The target was a bacterial polysaccharide biosynthesis protein, or possibly one domain of it.

Target sequence: SVSPLFCDLIKSGKPLTITDPNMTRFMMTLEDAVDLVLYAFEHGNNGDIFVQKAPAATIQTLAIALKELLNAHEHPINIIGTRHGEKLYEALLSREEMIAAEDMGDYYRVPPDLRDLNYGKYVEHGDRRISEVEDYNSHNTERLDVEGMKKLLLKLPFIRAIRSGEDYELDS

Starting nanobody (VHH), numbered sequentially along the chain: EVQLVESGGGLVQPGRSLTLSCAASGFDVSDFALGWYRQAPGKQRELVAAILFGETYYADSVKGRFTISRDNAKNSIYLQMNSLRPEDTALYYCAAAKFMFALAYWGQGTQVTVSS

Computed backbone of the complex, before any changes:
């Protein structure tokens, strides 16, 4: 995860290094992961896949939010550029899975049997067919601004520990 | 085929300890989010403990008394329950779900009864 790395760089006085500031990543907390598992056990059948509709942020937004939370407003950010083949976003559900997905509000449910697919809804509407369905990825989900990113970061135990002056360990 | 088989339940006096075990087959526990859930009579199923991303989580009512763990070599999940109370009486389920997705598997449950 990028967040613990950035915090360690700020604490050590080293610049934050960003390859592409427009790169996005899904932003999920451990609490979100627990909630997802609980939701699936309450609402699913064996074999169902549930995916949280998670927000995403650009790496630039993440860096700015961390600097503000850690009172590191003057901490430098070095943008070093990306190389060919570097992935600018994350994907959680393929296009085929999204075709089958049921929108449960805060979650998508993907059943194991393709016969439960919602192909009919696309055929009946006539213009946003299967060919137009996209995968579910960090570029096409809810986007956090700096304030939203800060609110989410404050839920993380290592962020709260750093802000209170406690020690933390970087986990990969 | 995926199976989760719980064991170790029973009748115990308040203040005593039990260790619940869950044997998994058909998948590798190291690749999954793991949890113990319980359902008391007349209540909704609730999360007791979970392991996600190398971190452990506990319900407030059991924090400090229960410990979840796993043994990747035995493909098994454990719940150490200390200082048991009558309100811990419930049917306990082992559960597993994939990271980033909640592909859910449940066992049949093991009964824990705490009674003086």
């Amino acid at each position: 995860s990028v967040s613990p790395l950035f915090c360690d760089l700020i604490k050590s006085g080293k610049p934050l290094t960003i390859t592409d500031p427009n790169m996005t990543r899904f932003m999920m907390t451990l609490e979100d992961a627990v909630d997802l598992v609980l939701y699936a056990f309450e609402h699913g059948n064996n074999g169902d896949i549930f995916v949280q509709k998670a927000p995403a942020a650009t790496i630039q937004t993440l860096a700015i939010a961390l600097k503000e939370l850690l009172n590191a407003h003057e901490h430098p950010i070095n943008i070093i550029g990306t190389r060919h083949g570097e992935k600018l976003y994350e994907a959680l559900l393929s296009r085929e899975e999204m075709i089958a997905a049921e929108d449960m509000g805060d979650y998508y449910r993907v059943p194991p049997d393709l016969r439960d697919l919602n192909y009919g809804k696309y055929v009946e509407h006539g213009d946003r067919r299967i060919s137009e369905v996209e995968d579910y990825n960090s570029h096409n989900t809810e986007r956090l601004d700096v304030e939203g990113m800060k609110k989410l970061l404050l839920k993380l135990p290592f962020i709260r520990a750093i802000r209170s002056g406690e020690d933390y360990e970087l986990d990969s | 085929e995926v199976q989760l088989v719980e064991s170790g339940g029973g009748l115990v006096q308040p203040g005593r300890s039990l260790t619940l075990s869950c044997a998994a087959s058909g998948f590798d526990v190291s690749d999954f989010a793991l949890g113990w859930y319980r359902q008391a009579p007349g209540k909704q199923r609730e999360l007791v403990a979970a392991i996600l991303f190398g971190e452990t989580y506990y319900a407030d009512s059991v924090k400090g008394r229960f410990t979840i763990s796993r043994d990747n070599a035995k493909n098994s999940i454990y719940l150490q329950m200390n200082s048991l109370r009558p309100e811990d009486t419930a049917l306990y389920y082992c559960a597993a779900a994939k990271f980033m997705f909640a592909l859910a598997y449940w066992g049949q449950g093991t009964q824990v009864t705490v009674s003086s």

All structures and changes in binding described here were predicted by computation, and none was measured.

The first variant carried Glu55Arg in the binder's CDR2, and its complex with the target was predicted to be about as stable as that of the starting design. The swap reversed a charge, but neither design could be placed reliably on the target, so there were no contacts to compare. The starting design remained the parent, the best design so far and the basis for the next swap.

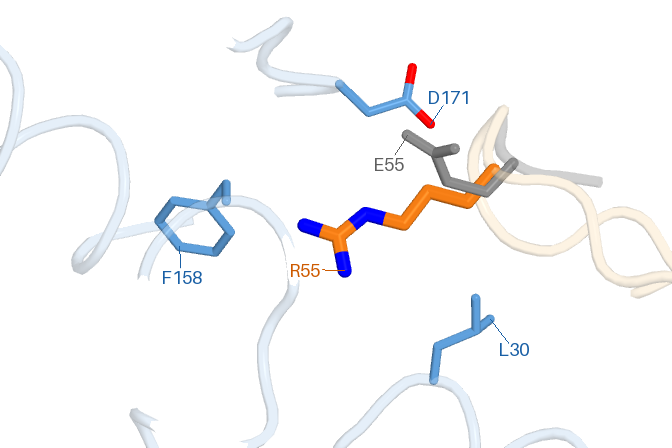
Glu55Arg is shown with target Leu30, Phe158 and Asp171, with the old side chain in gray, the new one in orange and target residues in blue. The close-ups each come from a single predicted structure, whose polar contacts are dashed; the discussion ignores those that don't recur across predictions.

According to the prediction, the variant with Leu52Thr in CDR2 and Leu103Ile in CDR3 bound much like the parent. One leucine became smaller and more polar, while the other changed only its branching. The binder's position on the target stayed uncertain, and neither swap was kept.

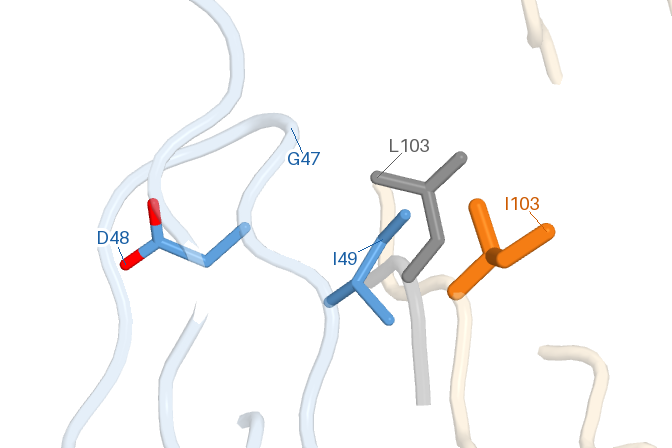
Leu103Ile is shown with target Gly47, Asp48 and Ile49.

After Ala33Pro in CDR1 and Ala104Ser in CDR3, predicted binding was essentially unchanged. Proline restricts the backbone and serine adds a hydroxyl, but no dependable interface emerged in which to judge either effect. The parent was retained.

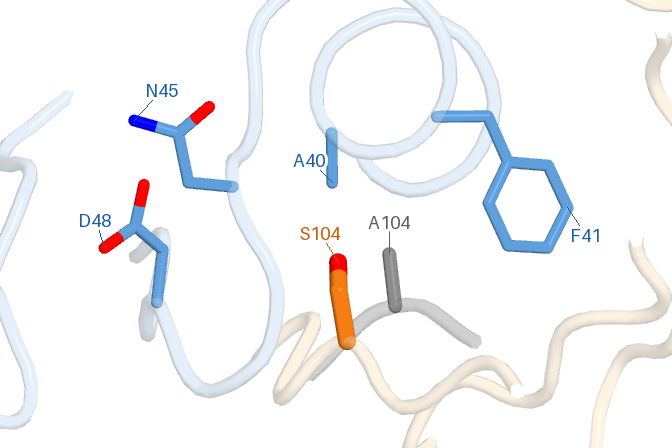
Ala104Ser is shown with target Ala40, Phe41, Asn45 and Asp48.

Tyr57Ile in CDR2 with Leu103Lys in CDR3 was expected to leave the binder about as potent as the parent. Trading an aromatic ring for a branched side chain and adding a positive charge did not settle where the binder sat. Both swaps were dropped.

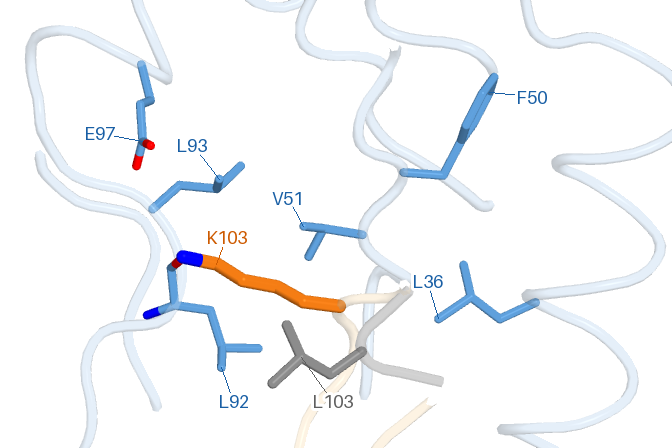
Leu103Lys is shown with target Leu36, Phe50, Val51, Leu92, Leu93 and Glu97, with the old binder laid onto the new pose.

Between the parent and a variant with Ala104Ser alone, neither was the better predicted binder. Separated from the proline swap, the extra hydroxyl in CDR3 still left the binding mode unresolved, and it was not carried forward.

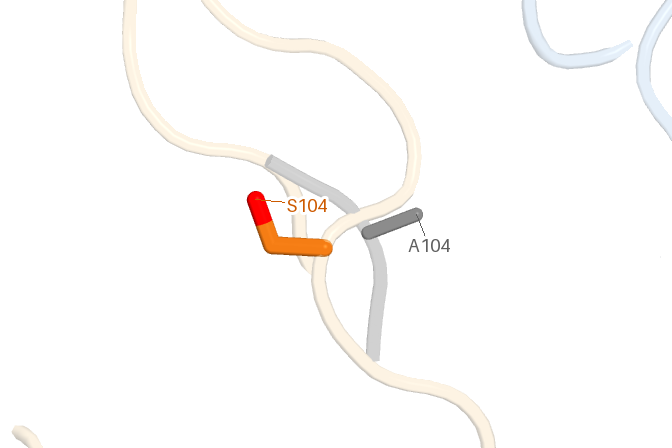
Ala104Ser is shown with the old binder laid onto the new pose and no target residue near enough to draw.

Following Phe53Trp in CDR2, the modelled complex was about as stable as before. Tryptophan offered a larger ring system and a hydrogen bond donor, but without a trustworthy placement neither could be assigned a partner on the target. The parent kept Phe53.

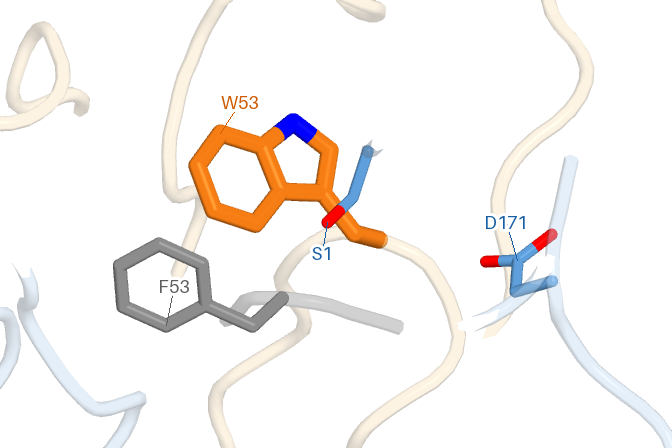
Phe53Trp is shown with target Ser1 and Asp171, with the old binder laid onto the new pose.

The variant combining Phe53Met and Glu55Asp, both in CDR2, was predicted to bind much as the parent did. A flexible side chain replaced the ring and the acidic side chain became shorter, yet the arrangement of the complex remained undefined. The starting design continued as parent.

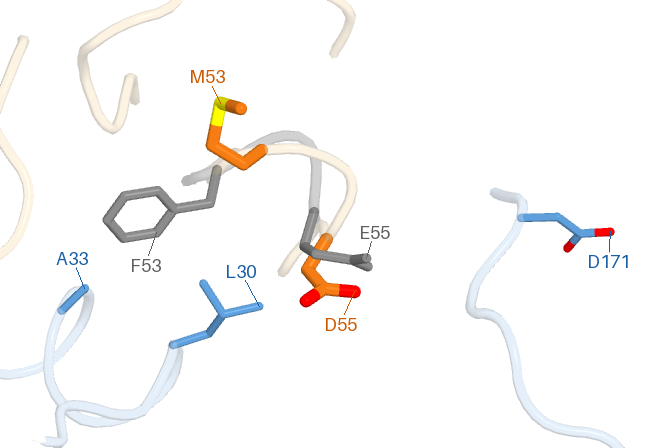
Phe53Met and Glu55Asp are shown with target Leu30, Ala33 and Asp171.

After Leu52Ile in CDR2 and Ala102Val in CDR3, predicted binding improved. The binder now had a well-defined position, with its Ile52 resting against Val34, Val37 and Leu38 on a target helix. Binder Val102 lay against Leu36, Val37 and Ala40 of that helix and formed a backbone hydrogen bond with Phe50 on a target strand. Branched nonpolar side chains plausibly suited this hydrophobic surface, although the gain could not be assigned to either swap alone. The variant became the parent.

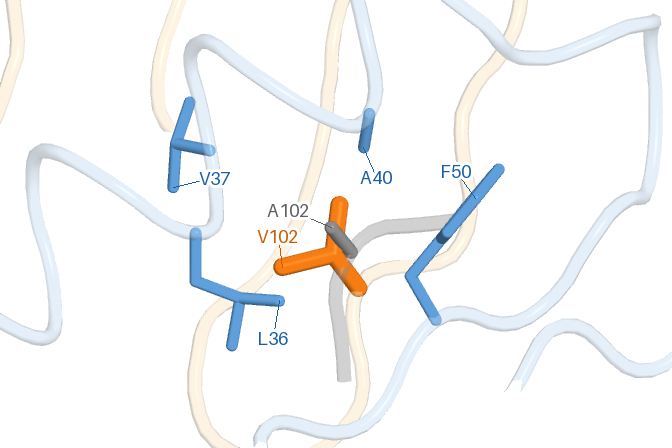
Ala102Val is shown with target Leu36, Val37, Ala40 and Phe50.

Met100Val and Phe101Arg, neighbors in CDR3, were expected to make the binder more potent than the parent. Met100 had only grazed target Leu36, Val51 and Leu92, whereas Val100 packed against target Met28 and Leu92. Phe101 had leaned on target Ile49. Arg101 kept that contact, reached target Val51 and Leu92, hydrogen bonded to the Leu92 backbone and formed a salt bridge with target Glu97.

Arginine probably fitted because its long stem could cover nonpolar residues while its charged tip found polar partners. Elsewhere, binder Ala33 gained contact with target Phe41. Both swaps were carried forward, their separate contributions unknown.

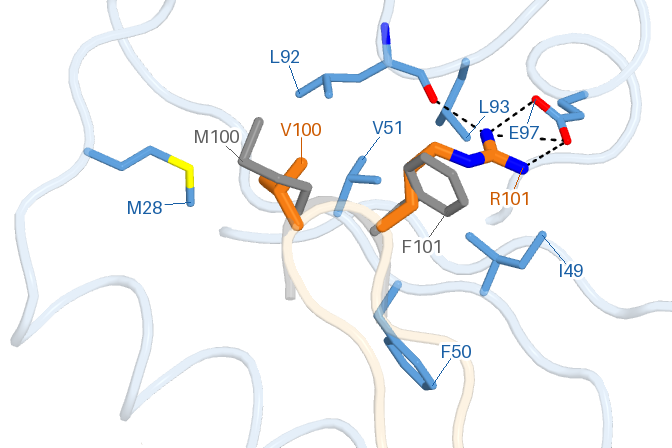
Phe101Arg and Met100Val are shown with target Met28, Ile49, Val51, Leu92 and Glu97.

Of the parent and the Phe99Tyr variant, the better predicted binder was the variant. This CDR3 ring had lain against target Met28, Ala33 and Leu36, and with the added hydroxyl it lay against target Val37 instead. Binder Val100 also lost its contact with target Met28. No hydrogen bond appeared for the hydroxyl, so the contacts did not readily explain the gain. Tyr99 joined the parent.

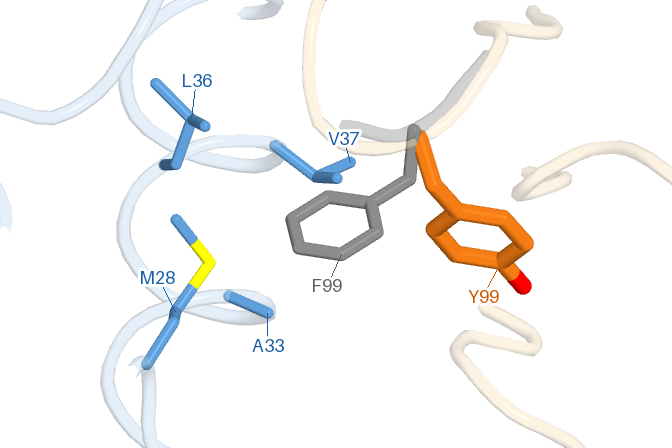
Phe99Tyr is shown with target Met28, Ala33, Leu36 and Val37.

Following Ile52Phe in CDR2 and Arg101Asp in CDR3, the complex was predicted to be far less stable. The binder could no longer be placed with confidence. In the parent, Ile52 had fitted against target Val34, Val37 and Leu38, and Arg101 had paired with target Glu97. Aspartate would bring a short, negative side chain toward that glutamate, and phenylalanine may have been too bulky for the helix site. Either could have contributed, and both were discarded.

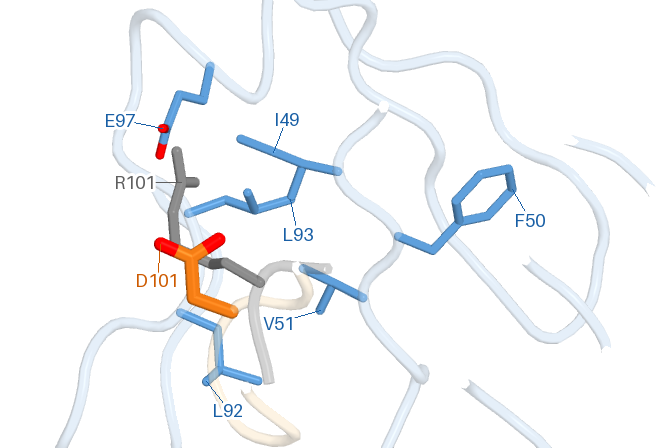
Arg101Asp is shown with target Ile49, Phe50, Val51, Leu92, Leu93 and Glu97.

According to the prediction, the variant with Glu55Arg in CDR2 and Ala104Val in CDR3 bound better than the parent. Glu55 had made no consistent contact, and Arg55 only brushed target Leu30. Binder position 104 shifted its packing from target Phe41 to Ala40. The larger valine may have filled the space beside the helix more fully, but the charge reversal could also have mattered, since its earlier neutral result came from a binder with no settled position. Both swaps were kept.

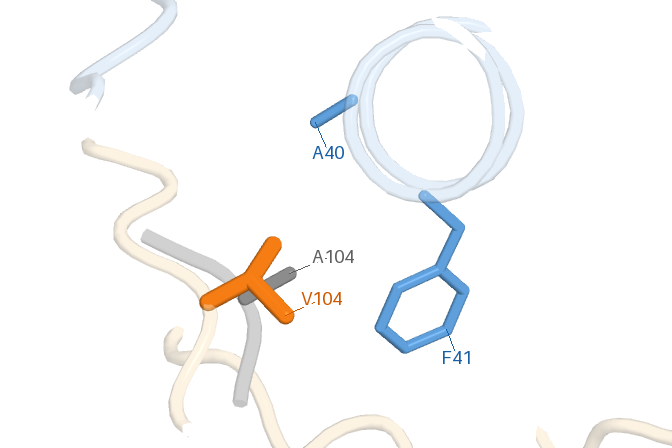
Ala104Val is shown with target Ala40 and Phe41.

After Arg101Gly and Val102Thr in CDR3, predicted binding was greatly reduced. Glycine lost the salt bridge to target Glu97 and the hydrogen bond to target Leu92, leaving only a faint contact with target Ile49. Thr102 still met target Val37, but gave up Leu36, Ala40 and the backbone bond to Phe50. Glycine probably loosened the loop as well, while threonine put a hydroxyl into nonpolar surroundings. The parent was unchanged.

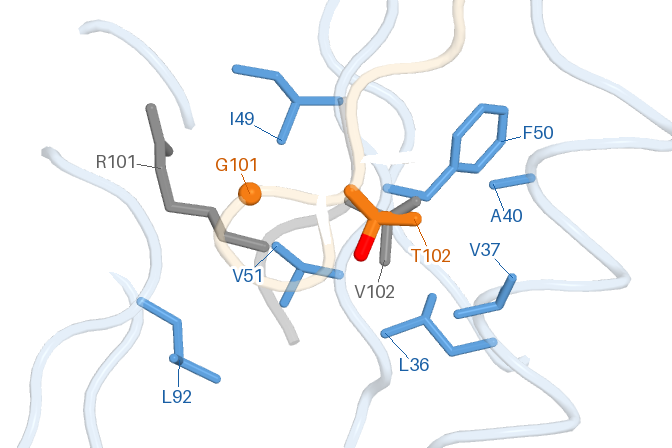
Val102Thr and Arg101Gly are shown with target Leu36, Val37, Ala40, Ile49, Phe50, Val51 and Leu92.

Ile52Thr in CDR2 with Ala97Val in CDR3 was expected to make the binder far less potent than the parent. Thr52 held on to target Val34 but lost Val37 and Leu38. Binder Val97 kept the alanine's contact with target Phe41 and added Val37. Binder Leu47 and Ala50 also came against Phe41, and binder Tyr37 hydrogen bonded to the backbone of target Glu42. These additions suggested a shifted fit that may not have made up for poorer hydrophobic cover of the helix. Neither swap was retained.

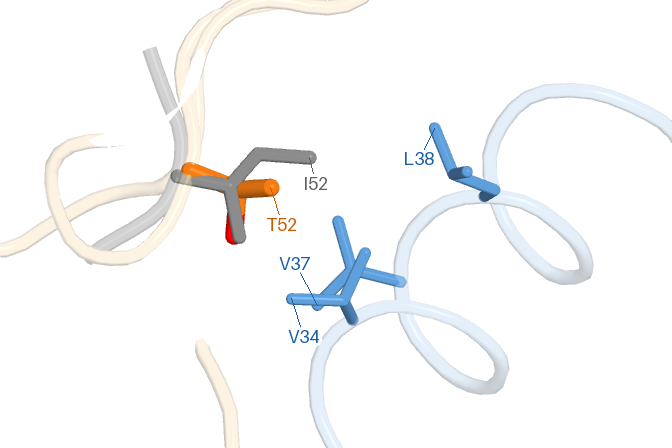
Ile52Thr is shown with target Val34, Val37 and Leu38.

Between the parent and the variant with Val100Ala and Val102Ala in CDR3, the prediction favored neither. Val100 by now touched the target only lightly, as did its replacement. Ala102 gave up target Val37 and Ala40, but packed against Leu36 and Phe50 and preserved the backbone bond to Phe50. That bond may have mattered more than side chain bulk at this position. The parent kept both valines.

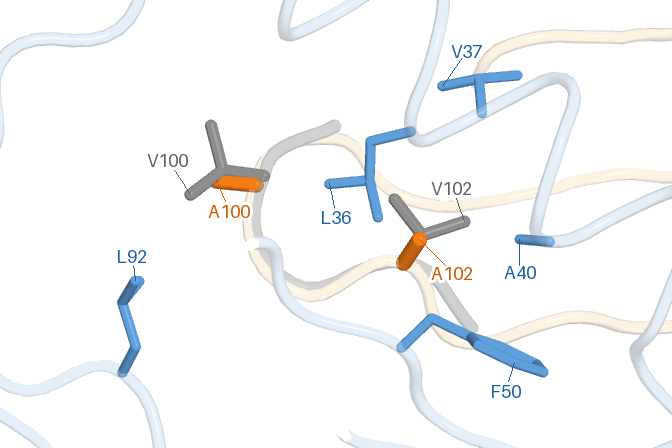
Val102Ala and Val100Ala are shown with target Leu36, Val37, Ala40, Phe50 and Leu92.

Following Leu34Gly in CDR1 and Ile52Phe in CDR2, the modelled complex was much less stable. Binder Leu34 had just reached target Phe41, and glycine made no lasting contact. Phe52 sat against target Leu30 and Val34, abandoning Val37 and Leu38. Binder Tyr99 also lost target Val37, although binder Val100 gained packing against target Leu92. The ring may have displaced the binder along the helix, and removing the leucine may have weakened the nanobody's own structure. Both swaps were dropped.

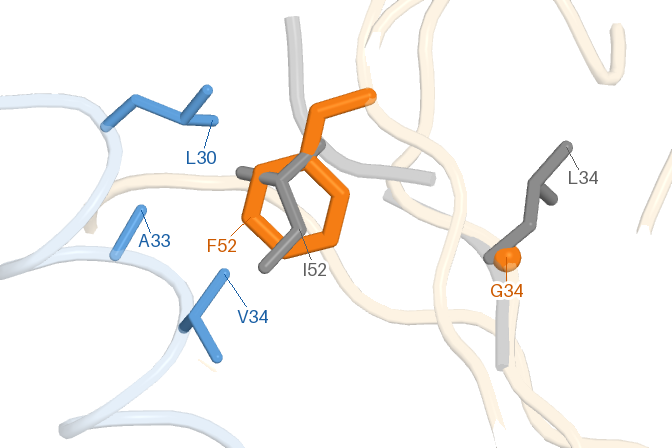
Ile52Phe and Leu34Gly are shown with target Leu30, Ala33 and Val34, with the old binder laid onto the new pose.

The variant with Tyr57Met in CDR2 and Val102Ala in CDR3 was predicted to bind better than the parent. Tyr57 had rested on target Val34, whereas Met57 only skimmed target Leu38. Ala102 again exchanged target Val37 and Ala40 for packing against Phe50, while keeping Leu36 and the backbone bond. Its earlier appearance in a neutral pair hinted at a role for Met57, but neither swap was tested alone, and the contacts offered no clear explanation. Both were kept.

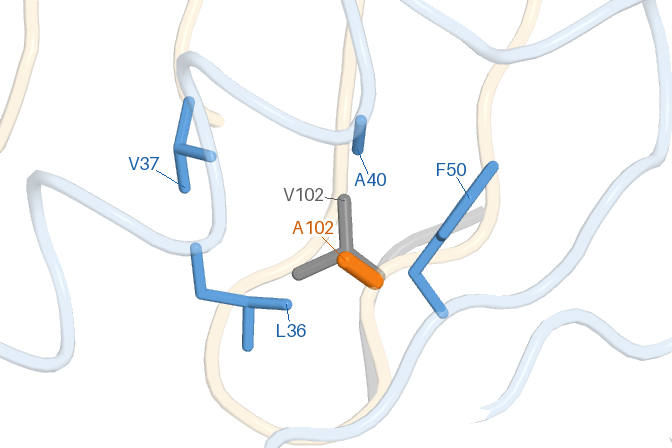
Val102Ala is shown with target Leu36, Val37, Ala40 and Phe50.

That variant was the best overall, with a confidently modelled interface and far better predicted binding than the starting design. It carried Leu52Ile, Glu55Arg, Tyr57Met, Phe99Tyr, Met100Val, Phe101Arg and Ala104Val, while position 102 had returned to its original alanine.

Final sequence: EVQLVESGGGLVQPGRSLTLSCAASGFDVSDFALGWYRQAPGKQRELVAAIIFGRTMYADSVKGRFTISRDNAKNSIYLQMNSLRPEDTALYYCAAAKYVRALVYWGQGTQVTVSS

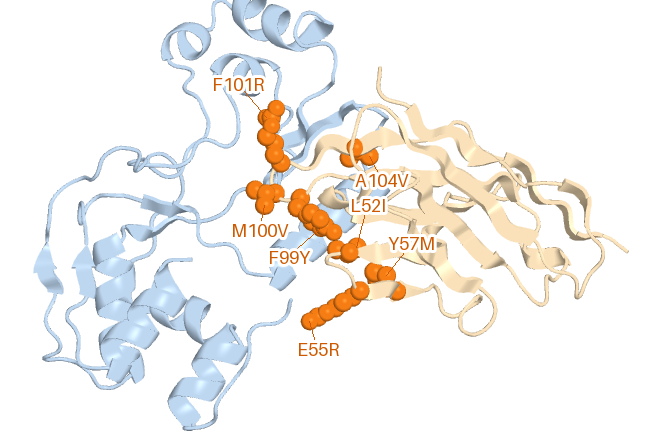
The whole final complex is shown with the target in pale blue, the binder in pale orange and the side chains that differ from the start as orange spheres.

The predictions favored a binder that covered the target's hydrophobic helix with closely fitting nonpolar and aromatic side chains. Binder Ile52 spanned target Val34, Val37 and Leu38, and binder Phe53 covered target Leu30, Ala33 and Val34. Binder Ala33 and Tyr99 met target Val37, with tyrosine preferred to phenylalanine at 99. Binder Tyr37, Ala95, Ala97 and Trp106 gathered around target Phe41.

Along the adjoining target strand, the predictions favored backbone pairing supported by nonpolar side chains. Alanine or valine at binder position 102 bonded to target Phe50, and binder Leu103 lay against target Gly47 and Ile49. Binder Val104 packed against target Ala40 and Phe50 while pairing with the backbone of Gly47 and Asp48, and framework Trp106 extended the hydrogen bonding to target Gly44 and Asn46. At binder position 101, the favored side chain was a long, positive arginine that reached target Glu97 and the Leu92 backbone.

The changes to avoid were those in the variants with large predicted losses, chiefly an aromatic or small polar residue at binder position 52, aspartate or glycine at 101, and threonine at 102. Gly34 and Val97 in the binder shared that suspicion, because every large loss came from a pair of swaps.